Side-chain variants of a minibinder against UPF0102 protein HMPREF0389_00132

The site on UPF0102 protein HMPREF0389_00132 mixes two kinds of chemistry. Aromatic and aliphatic side chains from a helix and nearby strands lie among serines, glutamines and basic residues, so a binder has to cover nonpolar surface while leaving polar groups with partners or access to water. All structures and effects on binding described here come from computation, and none has been measured.

Target sequence: MKNTKQLGNFGETEASNYLKSKRYVILDRNFRIRQGEIDIIALQQNILCFIEVKTRKNSDFGLACEAVNYKKQQKIRFVASVYLSTHKIKYKEIRFDVIEIYTDTQEIIHLENTF

Starting minibinder, 79 residues: SDDPTIDLLREAANNYDGNDEDFYRQLLYVLLQLFKFLKDEEQKKRVKEILEKAKEKIVEKGHPDALDDYKKYKKIMDQ

Co-folded model of the target and the binder:
């Protein structure tokens, strides 16, 4: 039986593989500062994406549209501003996404521009 | 605005609830670094405006170390 840490690591790896299959270039994983972290930072077609990964068991029926709560959104958006201020990345726009991974079925739901 | 970094920092200064002094210290530090990086005078002006909005919250909440940072960084930006 996988513990919560192993489920999270599995989910982030699966999200990374999914993104690569969709021609995203993964720029960073687990970018962390004292105020928070971003699970995946990726680039596709000049859109710089800051991605939250949620790993779930399939018992929740594919109600994968669970919103990132407002406090978490603020943290991710601030951490993104730090990343942008400290990295020179060529892009035209930014986007904040959620990827939800169901470990029992390995279903992947990618919600673009969710916050 | 046409710079996502400035927009995100303005949002942080305007919308954060004010209770974490370390958040403001990090915000002010990032504003200084961005100011030093920018070449566009209008964008530099926007960064200074964000600094002043953050200062309002810092004073309102009584964050002494963040206020000290503000004073130092304001002096640098005004040179």
């Amino acid at each position: 039986m996988k513990n919560t840490k192993q489920l999270g690591n599995f989910g982030e790896t699966e999200a990374s593989n999914y993104l690569k299959s969709k021609r995203y270039v993964i720029l960073d994983r687990n970018f962390r500062i004292r105020q928070g972290e971003i699970d995946i930072i990726a680039l596709q077609q000049n859109i710089l994406c800051f991605i939250e990964v949620k790993t779930r068991k399939n018992s929740d029926f594919g109600l994968a549209c669970e919103a990132v709560n407002y406090k978490k959104q603020q943290k991710i958006r601030f951490v993104a501003s730090v990343y942008l201020s400290t990295h020179k990345i060529k892009y035209k726009e930014i986007r904040f996404d959620v990827i939800e991974i169901y470990t029992d079925t390995q279903e992947i739901i990618h919600l673009e521009n969710t916050f | 605005s046409d710079d996502p970094t400035i927009d995100l920092l303005r949002e942080a200064a305007n919308n954060y609830d004010g209770n974490d002094e370390d958040f403001y210290r990090q915000l002010l530090y990032v504003l200084l670094q961005l100011f030093k990086f920018l070449k566009d005078e209008e964008q530099k002006k926007r960064v200074k405006e964000i600094l002043e909005k953050a200062k309002e919250k810092i004073v309102e909440k009584g964050h002494p170390d963040a206020l000290d940072d503000y004073k130092k960084y304001k002096k640098i930006m005004d040179q």

In the starting model, the binder's first helix lies against target Arg77, Ser81, Ile94 and Phe96, while its second meets target Arg34, Gln35, Phe78 and Val82. Each variant is compared with the reference, the best design so far, which at first is the starting sequence.

The first-helix mutation p.Leu8Tyr in the binder is predicted to weaken binding greatly. In the reference, Leu8 nestles among target Arg77, Ala80, Ser81, Ile94 and Phe96, where helix meets strand. The variant has no reliable bound position, so its contacts are unknown. A rigid ring tipped with a hydroxyl may be too bulky and polar for this largely nonpolar recess.

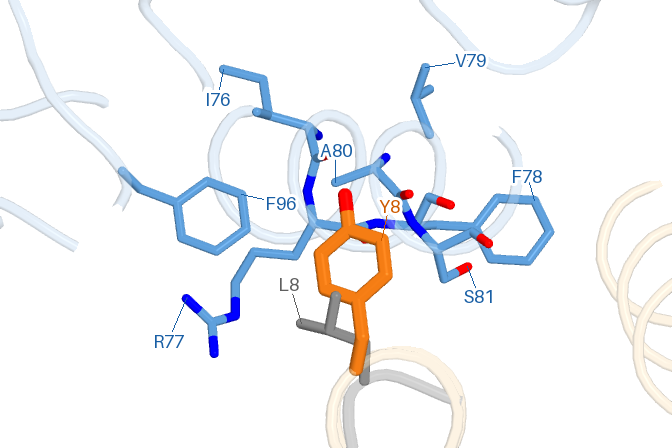
Mutation p.Leu8Tyr overlaid on the reference pose, with the old side chain gray, the new one orange and target residues, including Arg77, Ser81 and Phe96, blue. In every panel, a dashed line is a polar contact in that particular model; some don't hold up in repeat predictions, and the text doesn't count them.

The modelled interaction between the target and the p.Leu8Met variant suffers. Its placement is uncertain, leaving open whether methionine reaches target Ile94 and Phe96 as leucine does. Both side chains are hydrophobic, which suggests that leucine's branched shape or lower flexibility also matters.

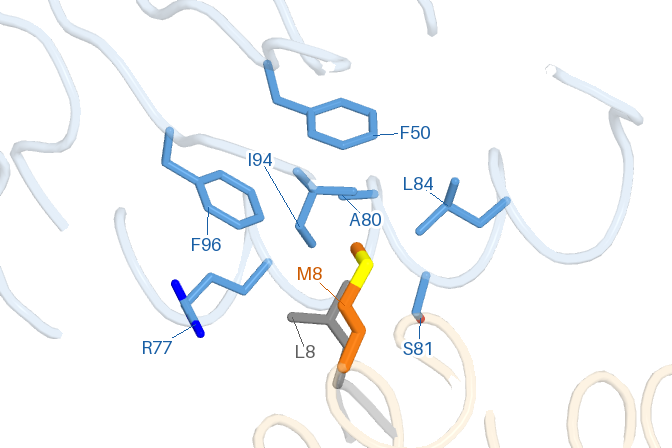
Mutation p.Leu8Met overlaid on the reference pose, near target Leu84, Ile94 and Phe96.

As a variant of the reference, p.Leu8Gln is a weaker predicted binder. No dependable complex emerges. An amide in leucine's place would probably have to shed water beside target Ala80, Ile94 and Phe96, whose side chains cannot replace the lost hydrogen bonds.

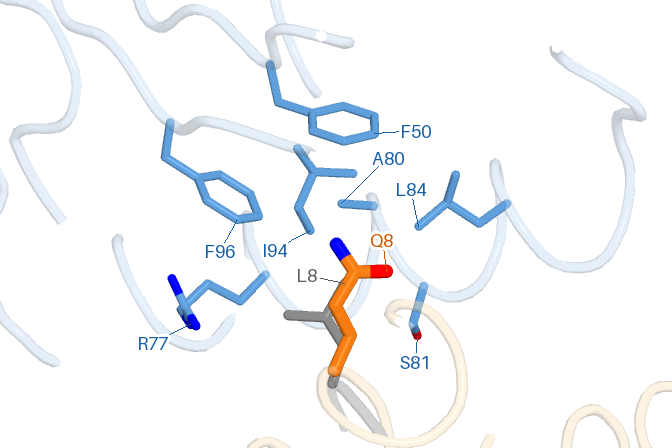
Mutation p.Leu8Gln overlaid on the reference pose, near target Ala80, Ile94 and Phe96.

Under p.Leu8Arg, computed affinity goes down sharply. The binding geometry is unresolved, but the mutation would put a long, positively charged side chain where leucine touches nonpolar groups and target Arg77. Crowding and the cost of burying a charge are both plausible causes.

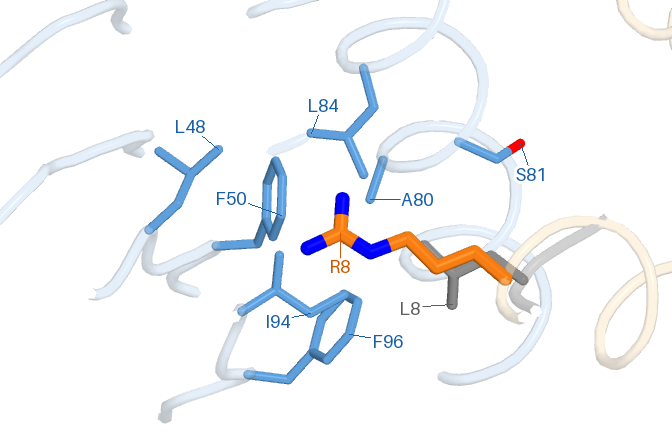
Mutation p.Leu8Arg overlaid on the reference pose, near target Phe50, Ile94 and Phe96.

Per the model, p.Leu8Glu probably lowers affinity a great deal. Glutamate could in principle pair with target Arg77, but there is no trustworthy pose to support this. With both charges faring poorly, the simplest inference from the substitutions at this position is that the recess prefers a compact, branched hydrocarbon. Leu8 stays.

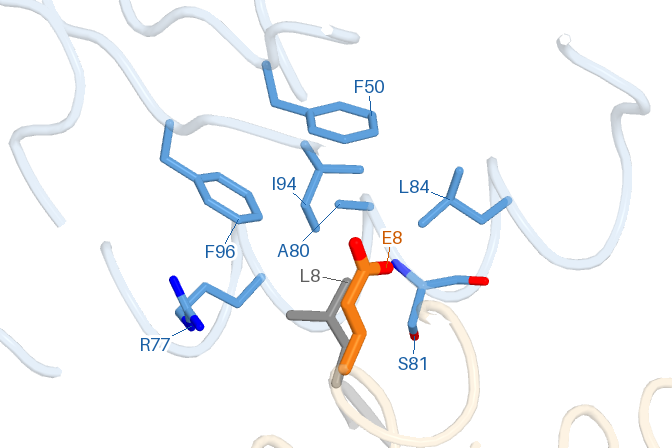
Mutation p.Leu8Glu overlaid on the reference pose, near target Arg77, Ile94 and Phe96.

Variant p.Lys39Ser, assessed against the target, shows a predicted gain in affinity. Position 39 lies in a binder loop, and neither lysine nor serine makes lasting contact with the target, so the contacts do not explain the gain. This variant becomes the reference, and Ser39 is carried forward.

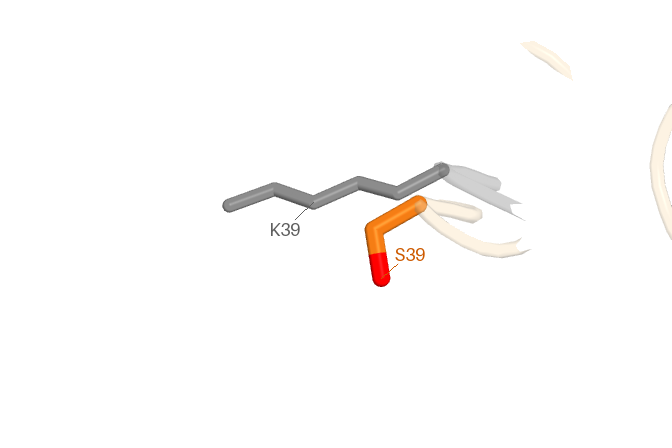
Mutation p.Lys39Ser, with no target residue near enough to draw.

The second-helix mutation p.Gln33Ala in the binder leaves predicted binding about as it is. Gln33 has no persistent partner on the target, and alanine only grazes target Ser85. Shortening the side chain appears to cost little and add little in this background. The reference keeps Gln33.

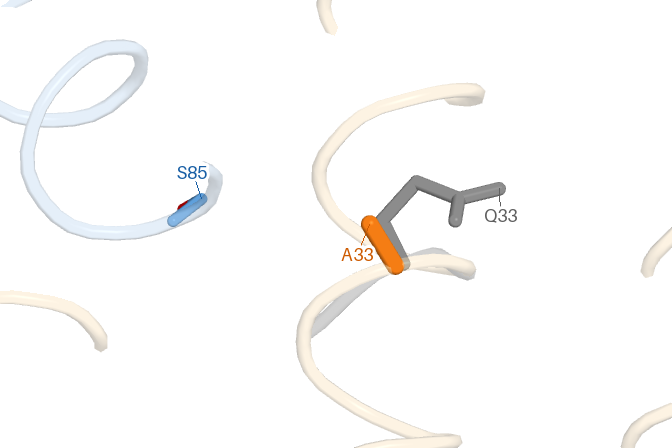
Mutation p.Gln33Ala beside target Ser85.

The computed interaction between the target and the p.Ala12Gln variant suffers badly. In the reference, Ala12 on the first helix rests against the ring of target Phe78, whereas the variant cannot be placed with confidence. A methyl group lets the helices approach closely, and the longer, polar glutamine probably does not fit between them.

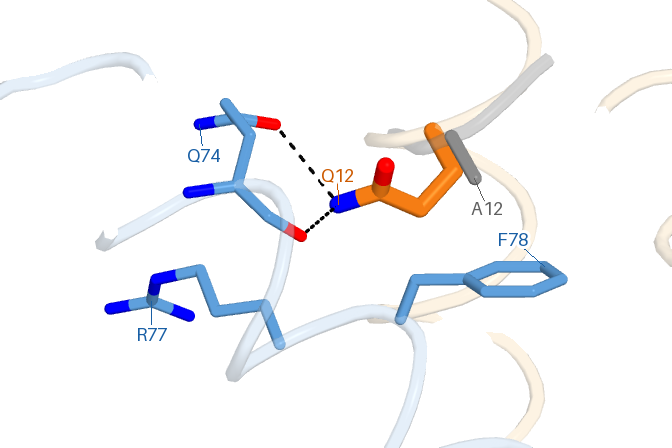
Mutation p.Ala12Gln with target Gln74, Arg77 and Phe78.

Relative to the reference, p.Asn15Gln is expected to be a much weaker binder. Asn15, further along the first helix, only brushes target Tyr70 and Gln74, and the glutamine variant yields no reliable complex. The amide is kept and moved outward by a methylene group. Length may matter, but such light contacts do not account for so large a loss.

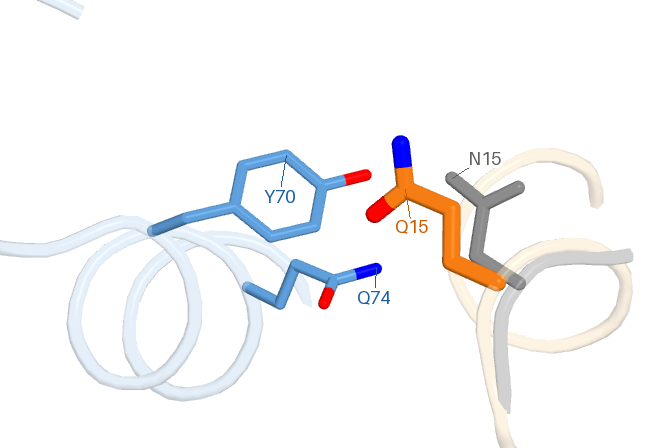
Mutation p.Asn15Gln overlaid on the reference pose, near target Tyr70 and Gln74.

Under p.Leu9Phe, predicted affinity falls steeply. Leu9 on the first helix sits against target Ser81; where phenylalanine would sit is uncertain. Serine is small, so the target's helical backbone is likely to be close, leaving little room for a broad aromatic ring.

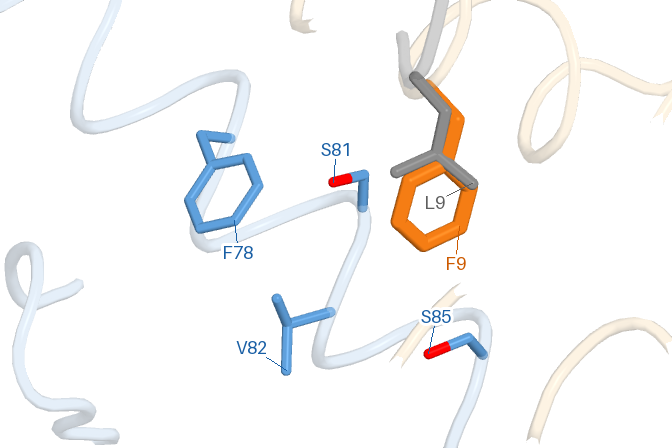
Mutation p.Leu9Phe with target Phe78, Ser81, Val82 and Ser85.

According to the model, p.Phe23Met probably lowers affinity by a wide margin. In the reference, Phe23 on the second helix contacts target Gln35 and Phe78, while the variant has no well-defined binding mode. Methionine keeps the nonpolar character but gives up the flat, rigid ring, which may be what suits the target's aromatic side chain.

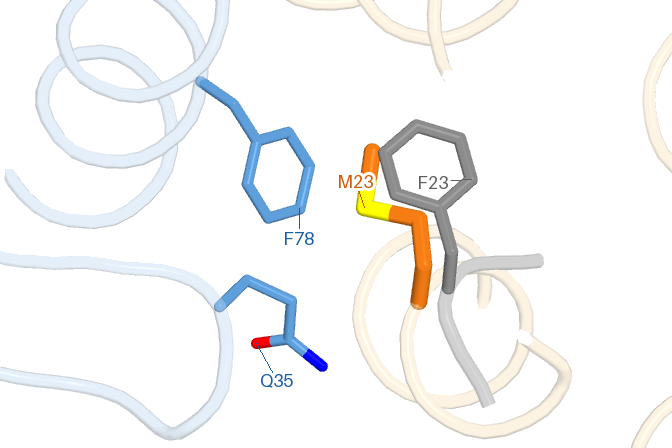
Mutation p.Phe23Met with target Gln35 and Phe78.

Variant p.Glu11Ile, modelled against the target, shows a large loss in affinity. Glu11 on the first helix lies along target Arg77 and forms a salt bridge with it. The variant's pose is unreliable, but isoleucine cannot supply that charge pairing in any orientation. Loss of the salt bridge is the likely cause.

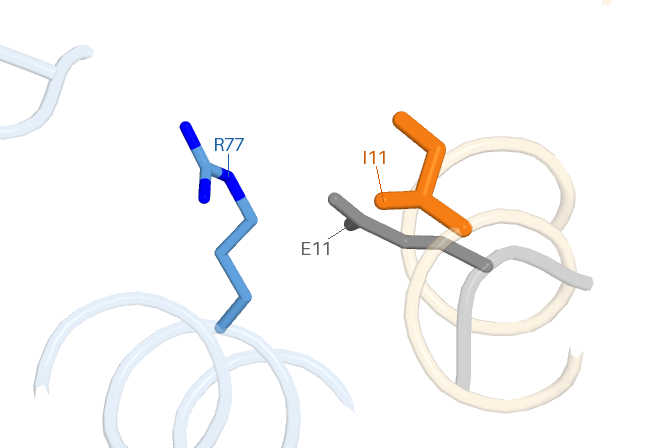
Mutation p.Glu11Ile beside target Arg77.

The first-helix mutation p.Asn15Val in the binder greatly weakens predicted binding. No dependable pose shows what replaces asparagine's glancing contact with target Tyr70 and Gln74. Valine removes the polar group and branches next to the backbone, and either change could be unfavorable here.

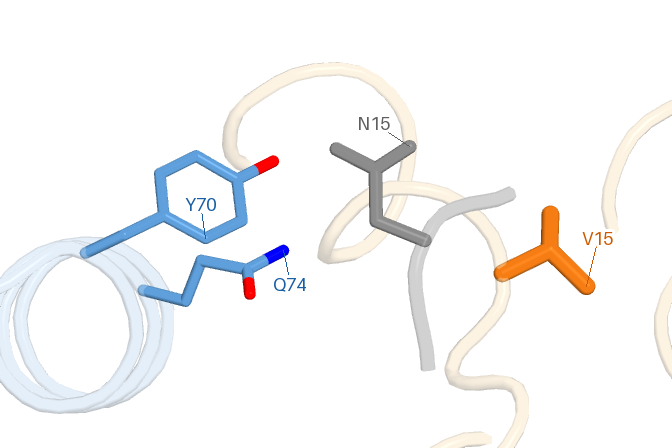
Mutation p.Asn15Val overlaid on the reference pose, near target Tyr70 and Gln74.

The predicted interaction between the target and the p.Asn15His variant suffers severely. Histidine can form hydrogen bonds, but its position relative to target Tyr70 and Gln74 is unresolved. A longer amide, a branched hydrocarbon and a polar ring all rank far below asparagine. This suggests a need for its particular size and polarity, although its faint contacts do not reveal why.

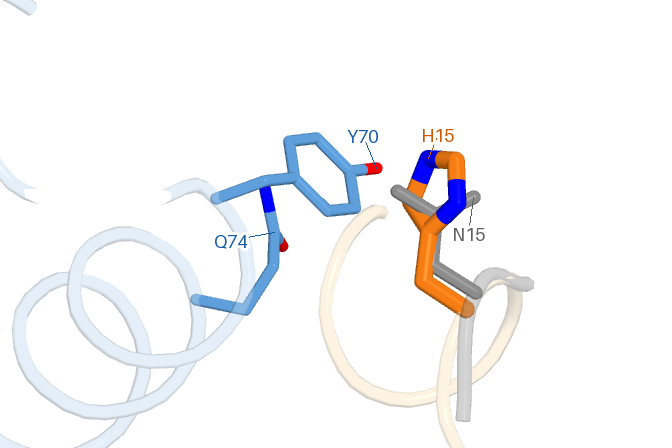
Mutation p.Asn15His with target Tyr70 and Gln74.

As a variant of the reference, p.Gln26Thr is a much stronger predicted binder. Gln26 on the second helix lies against target Gln35 and Phe78. Threonine keeps those contacts and adds a hydrogen bond to Gln35, while further along the helix binder Phe37 gains contact with target Ser85. The shorter side chain plausibly holds a hydroxyl near the target's amide while still offering nonpolar surface to the ring. The new reference carries p.Gln26Thr/p.Lys39Ser.

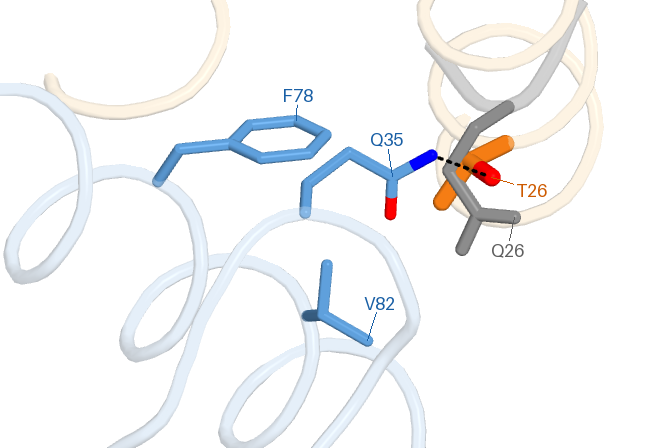
Mutation p.Gln26Thr with target Gln35, Phe78 and Val82.

Under p.Val30Ala, computed affinity goes up. Val30, a helical turn beyond binder Thr26, touches target Val82 and Ser85, and alanine retains only the Val82 contact. Elsewhere, binder Gln33 now reaches target Thr86, and binder Phe37 reaches target His87. The smaller side chain may let this end of the second helix settle closer to the target. The mutation is kept.

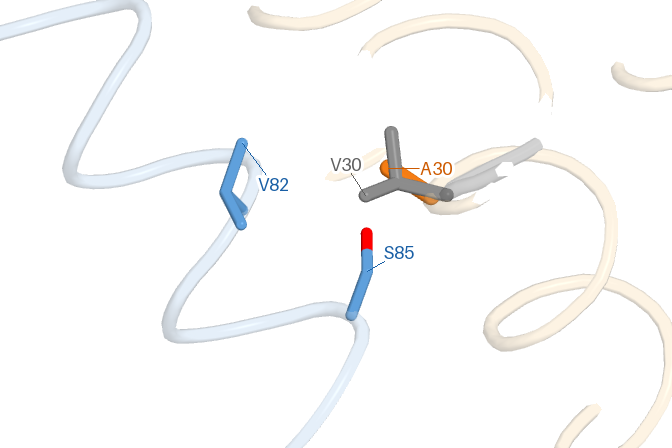
Mutation p.Val30Ala with target Val82 and Ser85.

The best design overall is p.Gln26Thr/p.Val30Ala/p.Lys39Ser. Its predicted binding is far better than that of the start, and its interface is modelled with confidence.

Final sequence: SDDPTIDLLREAANNYDGNDEDFYRTLLYALLQLFKFLSDEEQKKRVKEILEKAKEKIVEKGHPDALDDYKKYKKIMDQ

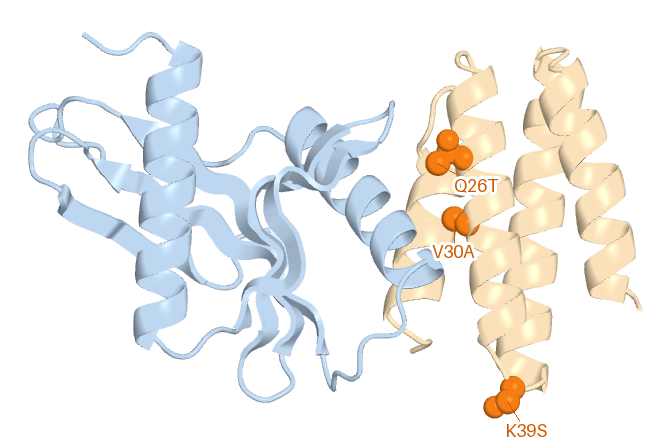
The whole final complex, with the target pale blue, the binder pale orange and the side chains of p.Gln26Thr/p.Val30Ala/p.Lys39Ser as orange spheres.

On the binder's first helix, the predictions favor leucine at position 8 against target Ile94 and Phe96, leucine at 9 against target Ser81, an acidic residue at 11 to pair with target Arg77, and a small residue at 12 facing target Phe78. They also favor asparagine at 15, despite its light contact.

On the second helix, they favor an aromatic ring at 23 and the short, hydrogen-bonding threonine at 26, both against target Gln35 and Phe78, with alanine at 30 facing target Val82. Binder Asp22 pairs with target Arg34, and binder Phe37 covers target Ser85 through Lys88, though neither position is varied here. Serine is preferred to lysine at binder position 39 for reasons that remain unclear.

The predictions argue against bulk, polarity or charge at binder position 8, larger side chains at 9 and 12, replacing Asn15, and losing either the charge at 11 or the ring at 23. Even exchanges between nonpolar residues shift predicted binding, so this target appears to select for shape as well as chemical class.